Scientist: The site on TraM, a relaxosome protein from Vibrionaceae, sets an exposed strand beside helices bearing both greasy and charged side chains. A binder has to satisfy backbone hydrogen bonds while fitting that mixed surface.

The target sequence is: MGRPNVIQVPLKDLEQRFYAYMKKEQITSNAEAGRNLFDLALRILENDDGGVTNRQLLEEIYIQTKKSGAVINMVHGQTYDRDKMKQVEVEAAQTRRGIVDGVVERVKEWLAK

The starting minibinder, 66 residues long, is: SNDYPIPKGGFWLRVIIEPDDDADYPGTVRATFILNVRGDPAILTRRFPSERDALRFARRVIRLIQ

Predicted starting complex, target first:
């Protein structure tokens, strides 16, 4: 449990503009107008920042994918009998490639929608 | 989370950034934006992966408003 960081900014210079916005949009609730303006500001900042939330999500996905790959490689090296795997090495590599290519193809189809 | 008293008067923005211990990822914070319009506030809450990200975003919102 941490202490909150609190920032407060007076906005007196904007009050007339806020009420003009309410009149223009025919909004009678200050709370509704405020929420609408916050939503608009959030959309502007998210688009201007190149989808900061999307970037964070993609970064997290990338990190988890790399972690999973590293762990799978470690488990593979720790658990496989190298002599037995040499006997089927070519077939196993072909199977892995097929699985990977299939996954890539399905993702490409999903993204093309 | 604590109640944050809202004065009846004034026109101001308050941003409260606090840990979100209910989130799955460590360091996640919750930022609550309170736009007070003479005691009738608009309240919006958003999660961020870190306090740094929340502060950066809050500063951008403040710059847009001013």

Colleague: The binder's first strand pairs with the target's strand, while its other strands and its helix lie against the target's helices. All structures and affinity changes here come from computational prediction, with nothing measured. Each variant is built on and compared with the best design so far, the incumbent.

Scientist: What does D53R do in the binder's helix?

Colleague: D53 has no stable contact with the target, and the swap is expected to leave affinity about the same. Arginine finds no lasting partner either, so the starting design stays.

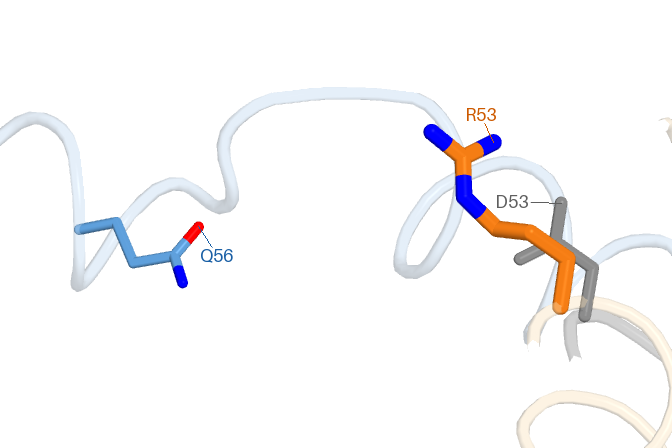
D53R near target Q56, with the old side chain gray, the new one orange and target residues blue. Here and below, any dashes link polar atoms that lie close in one sampled model; the discussion ignores those that don't recur across predictions.

Scientist: And Y25D, in a binder loop?

Colleague: Y25 also lacks a regular partner on the target. Predicted affinity hardly moves, probably because aspartate stays out of the interface too.

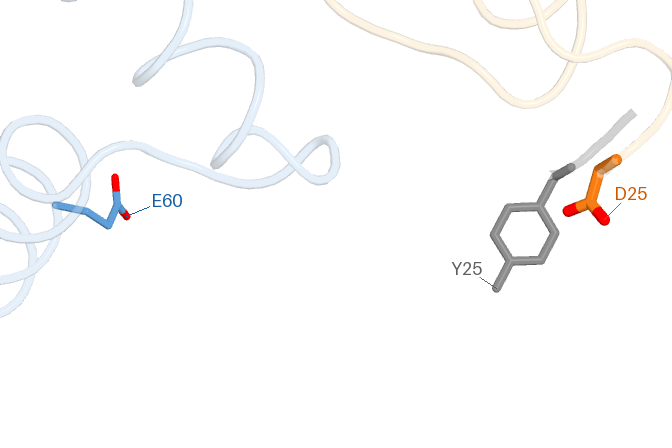
Y25D, shown with target E60.

Scientist: What about L13G, V37E and L64S together?

Colleague: On the binder's first strand, L13 pairs with target V9 and touches F38. V37, on the second, meets target F18, Y19 and N30, and helical L64 meets target L45. The trio is expected to reduce affinity. No reliable binding arrangement emerges; losing so much nonpolar surface is a plausible cause, though no single swap can be blamed.

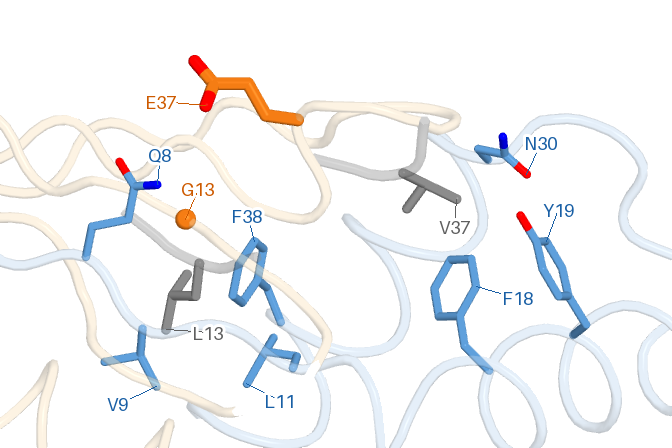
V37E and L13G laid onto the earlier pose, with target Q8, V9, L11, F18, Y19, N30 and F38.

Scientist: How does E51Q fare?

Colleague: E51, in the binder's helix, hydrogen-bonds to target N5. Expected affinity is essentially unchanged. Glutamine only grazes N5, suggesting that this bond contributes little.

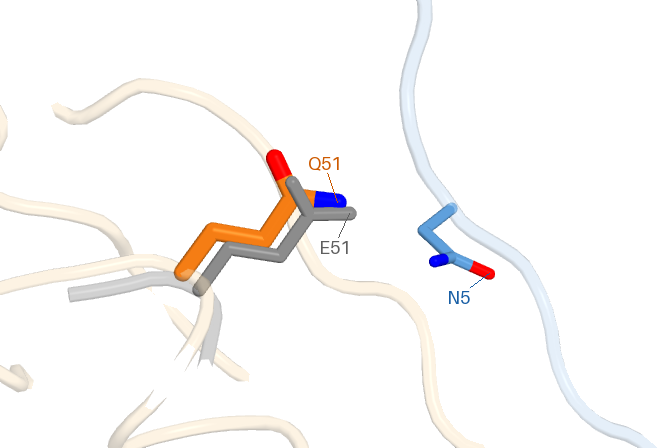
E51Q beside target N5.

Scientist: Suppose the helix takes D53R, F57L and R63L.

Colleague: Of these, only F57 consistently touches the target, at L42 and L45. This variant is expected to enhance affinity and becomes the incumbent. L57 keeps those neighbors and adds target E46, while R53 and L63 remain unengaged. Elsewhere, binder D40 bonds to target N30 and binder I62 reaches target I7. The helix may sit better, but only D53R has been seen alone, and it is neutral.

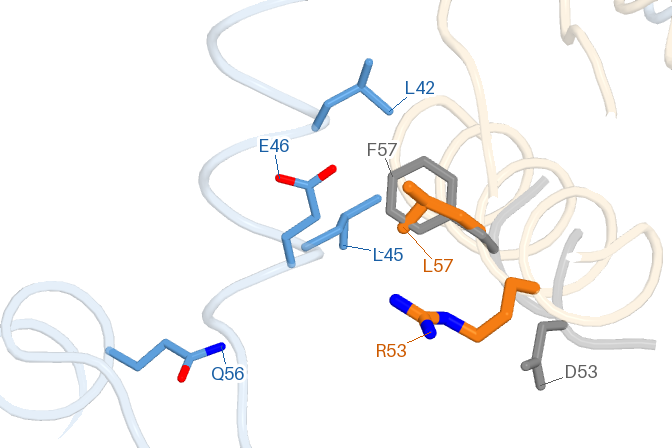
F57L and D53R with target L42, L45, E46 and Q56.

Scientist: What happens with V15Y in the first strand?

Colleague: V15 pairs through its backbone with target I7. Tyrosine is expected to enhance affinity greatly, and it is carried forward. The pairing survives, and the ring now rests against target I7 and V9, probably burying nonpolar surface that valine leaves uncovered.

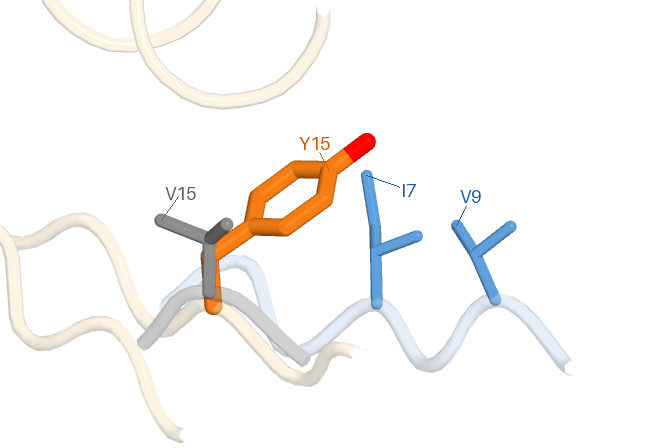
V15Y with target I7 and V9.

Scientist: And F11I, L64M and Q66F?

Colleague: F11, in the first strand, pairs with target L11 and covers L11, L14, E15 and F18. L64 now lies against target L37, L40, A41 and I44, while terminal Q66 touches target L14 and bonds to R17. A large reduction in affinity is expected. I11 loses target L14 and F18, M64 loses target I44, and F66 keeps the old contacts. Binder I65 also slips off target R17. Thinner packing in several places may add up.

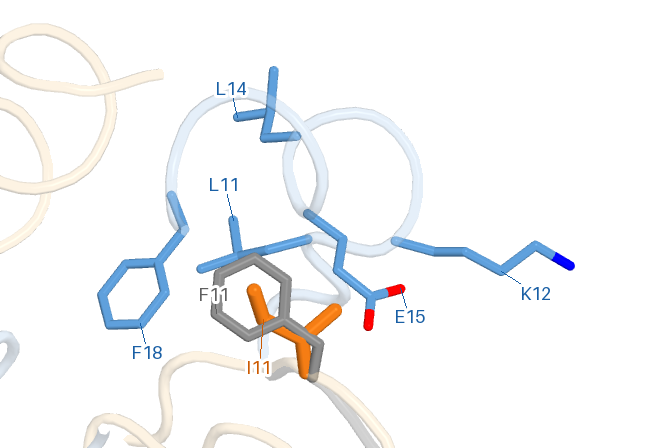
F11I among target L11, K12, L14, E15 and F18.

Scientist: What of I43K, R46V and L57M?

Colleague: On the third strand, I43 brushes target F38 and R46 leans on target L42. L57 contacts target A41, L42 and L45. Together the swaps are expected to reduce affinity sharply. K43 has no lasting contact, V46 scarcely reaches L42, and M57 loses A41. Hydrogen bonds to target N30 and A31 also disappear, so the sheet may be seated less well.

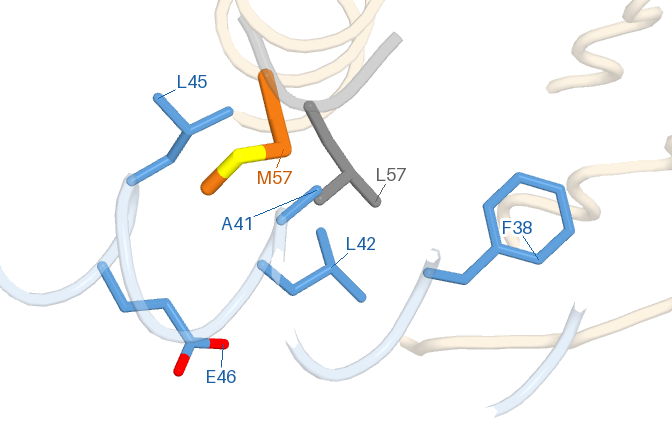
L57M with target F38, A41, L42, L45 and E46.

Scientist: How about I62F in the helix?

Colleague: I62 sits against target L11. Phenylalanine is expected to reduce affinity, although it keeps L11 and adds target L14. The contacts don't explain the loss.

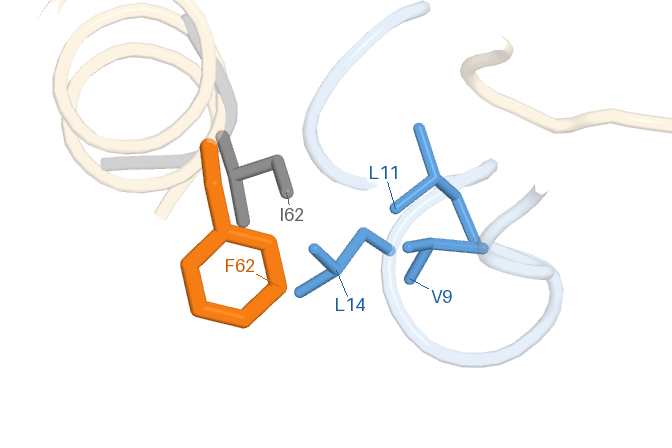
I62F near target V9, L11 and L14.

Scientist: What does F11D do?

Colleague: The incumbent's F11 still spans target L11, L14, E15 and F18. Expected affinity is greatly reduced. Aspartate preserves the backbone bond but gives up L14 and F18 and brings a negative charge close to E15. Lost packing and charge repulsion probably both contribute.

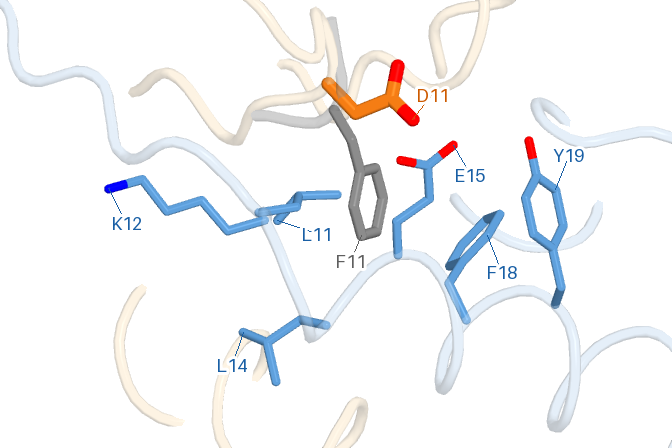
F11D with target L11, K12, L14, E15, F18 and Y19.

Scientist: And I34T, on the second strand?

Colleague: I34 makes no persistent target contact. No appreciable change in affinity is expected. Threonine just skims target F38, so the position seems peripheral.

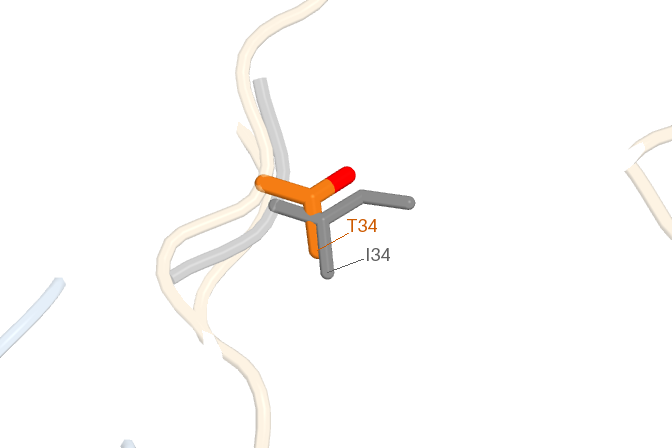
I34T, with no target residue close enough to draw.

Scientist: What about F11I by itself?

Colleague: It replaces the same ring over target L11, L14, E15 and F18, and predicted affinity holds about level, so F11 stays. Isoleucine loses L14 but here retains F18, suggesting that another hydrophobic residue can serve if it reaches that far. The earlier loss with L64M and Q66F therefore seems to involve those swaps or the combination.

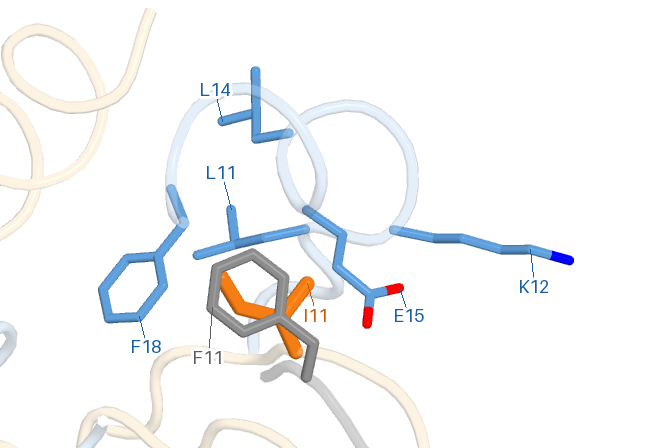
F11I beside target L11, K12, L14, E15 and F18.

Scientist: Take Y15V, P41A and R60I together.

Colleague: Y15 covers target I7 and V9, and P41, on the third strand, grazes target A31. Helical R60 touches target A41 and I44 and forms a salt bridge with D48. The set is expected to enhance affinity, giving a new incumbent. V15 keeps only its backbone pairing, and binder A41 still grazes A31. I60 trades the salt bridge for contact with target L45, which binder F48 and R53 now engage too. Closer packing around L45 may outweigh losing the tyrosine, though the swaps aren't separated.

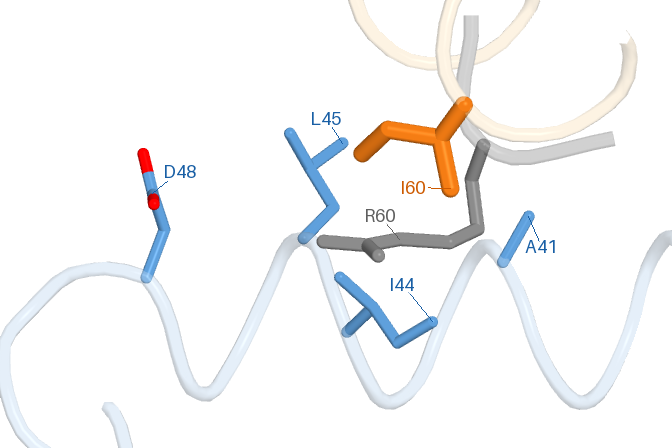
R60I with target A41, I44, L45 and D48.

Scientist: What follows from F11L, L13V and R56P?

Colleague: F11 covers its usual patch, including target F18, and L13 touches target F38. Helical R56 meets target L45 and forms a salt bridge with D48. Reduced affinity is expected. Binder L11 misses F18, V13 exchanges F38 for target L11, and P56 loses the bridge and nearly all contact with L45. Proline, lacking a backbone NH, may also distort the helix.

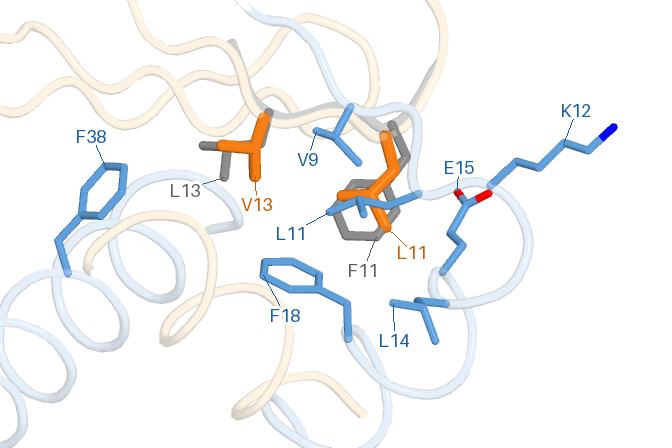
F11L and L13V with target V9, L11, K12, L14, E15, F18 and F38.

Scientist: And L13A, L35V and L44V?

Colleague: These leucines, one from each binder strand, converge on target F38, and L44 also touches target L42. Shortening them all is expected to reduce affinity severely. The variant has no trustworthy placement, so its contacts are unknown, but smaller side chains would likely leave F38 poorly enclosed.

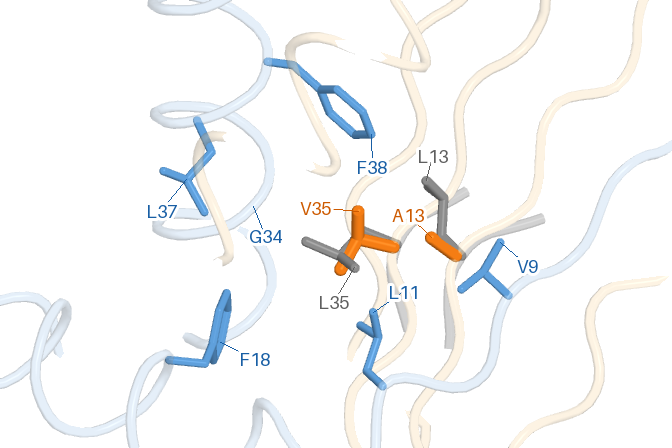
L13A and L35V with target V9, L11, F18, G34, L37 and F38.

Scientist: How does I34T behave on this incumbent?

Colleague: I34 now lightly brushes target F38. Again, affinity is expected to stay much the same. Threonine keeps that faint touch, and binder I62 loses target V9 without evident cost. The swap isn't kept.

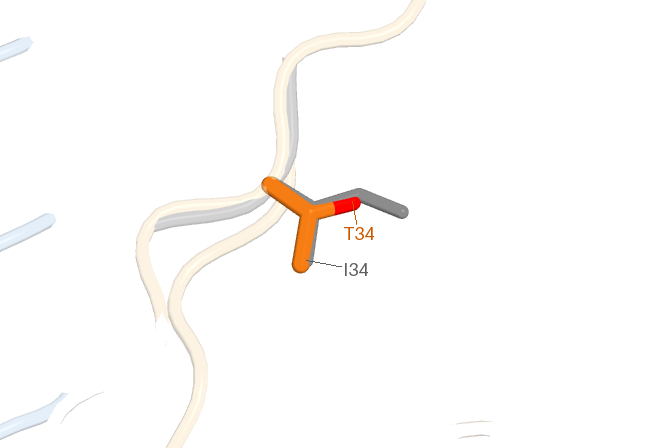
I34T, with no target residue within drawing range.

Scientist: What about I6A?

Colleague: I6 lies in the binder's opening loop without a steady target partner. The prediction is for similar affinity. Alanine is equally uninvolved, which likely explains the tolerance.

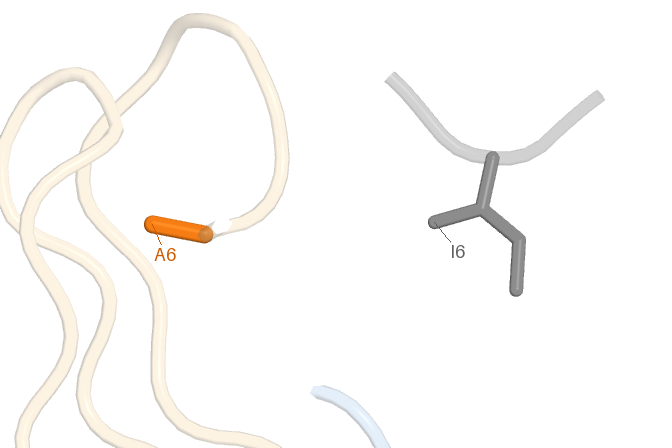
I6A, with the old binder laid onto the new pose and no target residue near enough to show.

Scientist: And D40T, L44F and I65E?

Colleague: On the third strand, D40 hydrogen-bonds to target N30, and L44 contacts target F38 and L42. Helical I65 nestles among target L14, R17, F18 and L37. This combination is expected to reduce affinity substantially. T40 touches N30 and A31 but loses the bond, while F44 keeps the same neighbors. E65 bonds to the backbone of F18 but loses R17 and L37. A carboxylate in that largely greasy patch may be costly, though its share is uncertain.

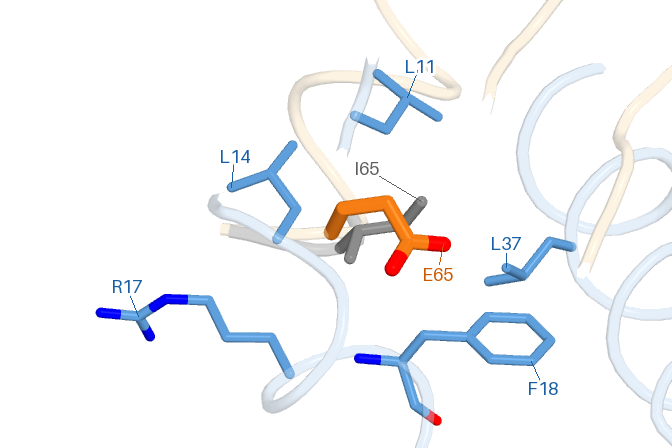
I65E with target L11, L14, R17, F18 and L37.

Scientist: What do L13F, V15K and R53D do?

Colleague: L13 and V15 pair with target V9 and I7, with L13 also touching F38. R53 now lies against target L45 and K113 and bonds to their backbones. The expected reduction in affinity is large. Strand pairing persists, F13 adds target L11 and K15 leans on I7, but D53 loses its bonds and barely reaches L45. The bridge from binder R56 to target D48 breaks too. A looser helix and a charge beside nonpolar I7 are both possible causes.

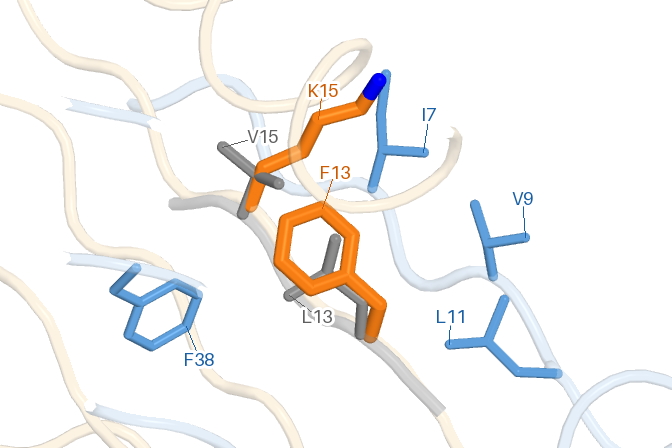
L13F and V15K with target I7, V9, L11 and F38.

Scientist: Which design comes out best overall?

Colleague: The one carrying P41A, D53R, F57L, R60I and R63L, with position 15 back at valine. Its interface is confidently predicted, and the swaps together are expected to enhance affinity greatly over the start.

Its sequence is: SNDYPIPKGGFWLRVIIEPDDDADYPGTVRATFILNVRGDAAILTRRFPSERRALRLARIVILLIQ

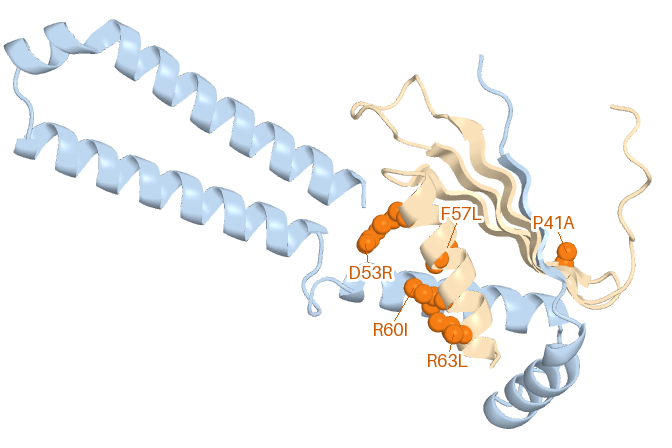
The whole final complex, with the target pale blue, the binder pale orange and side chains that differ from the start as orange spheres.

Scientist: So what does this target want from a binder?

Colleague: The predictions favor a paired strand backed by broad hydrophobic packing. Binder positions 11, 13, 15 and 17 supply backbone bonds to target L11, V9, I7 and N5. Position 11 suits a nonpolar side chain that reaches target F18, either phenylalanine or isoleucine. Tyrosine at 15 is favored as a single swap, though the best design manages with valine. Leucines at binder 13, 35 and 44 enclose target F38.

Along the binder's helix, the favored arrangement has aliphatic L57, I60 and L64 against the target helix from L37 to L45, with isoleucines at 62 and 65. Polar contacts border that core: binder D40 with target N30, R38 with target E15, R56 with target D48, and R53 with the target backbone.

The predictions disfavor aspartate at 11 and phenylalanine at 62. With less certainty, because those swaps come in groups, they also argue against shrinking the leucines around F38, charging the hydrophobic contact positions, or putting proline in the helix.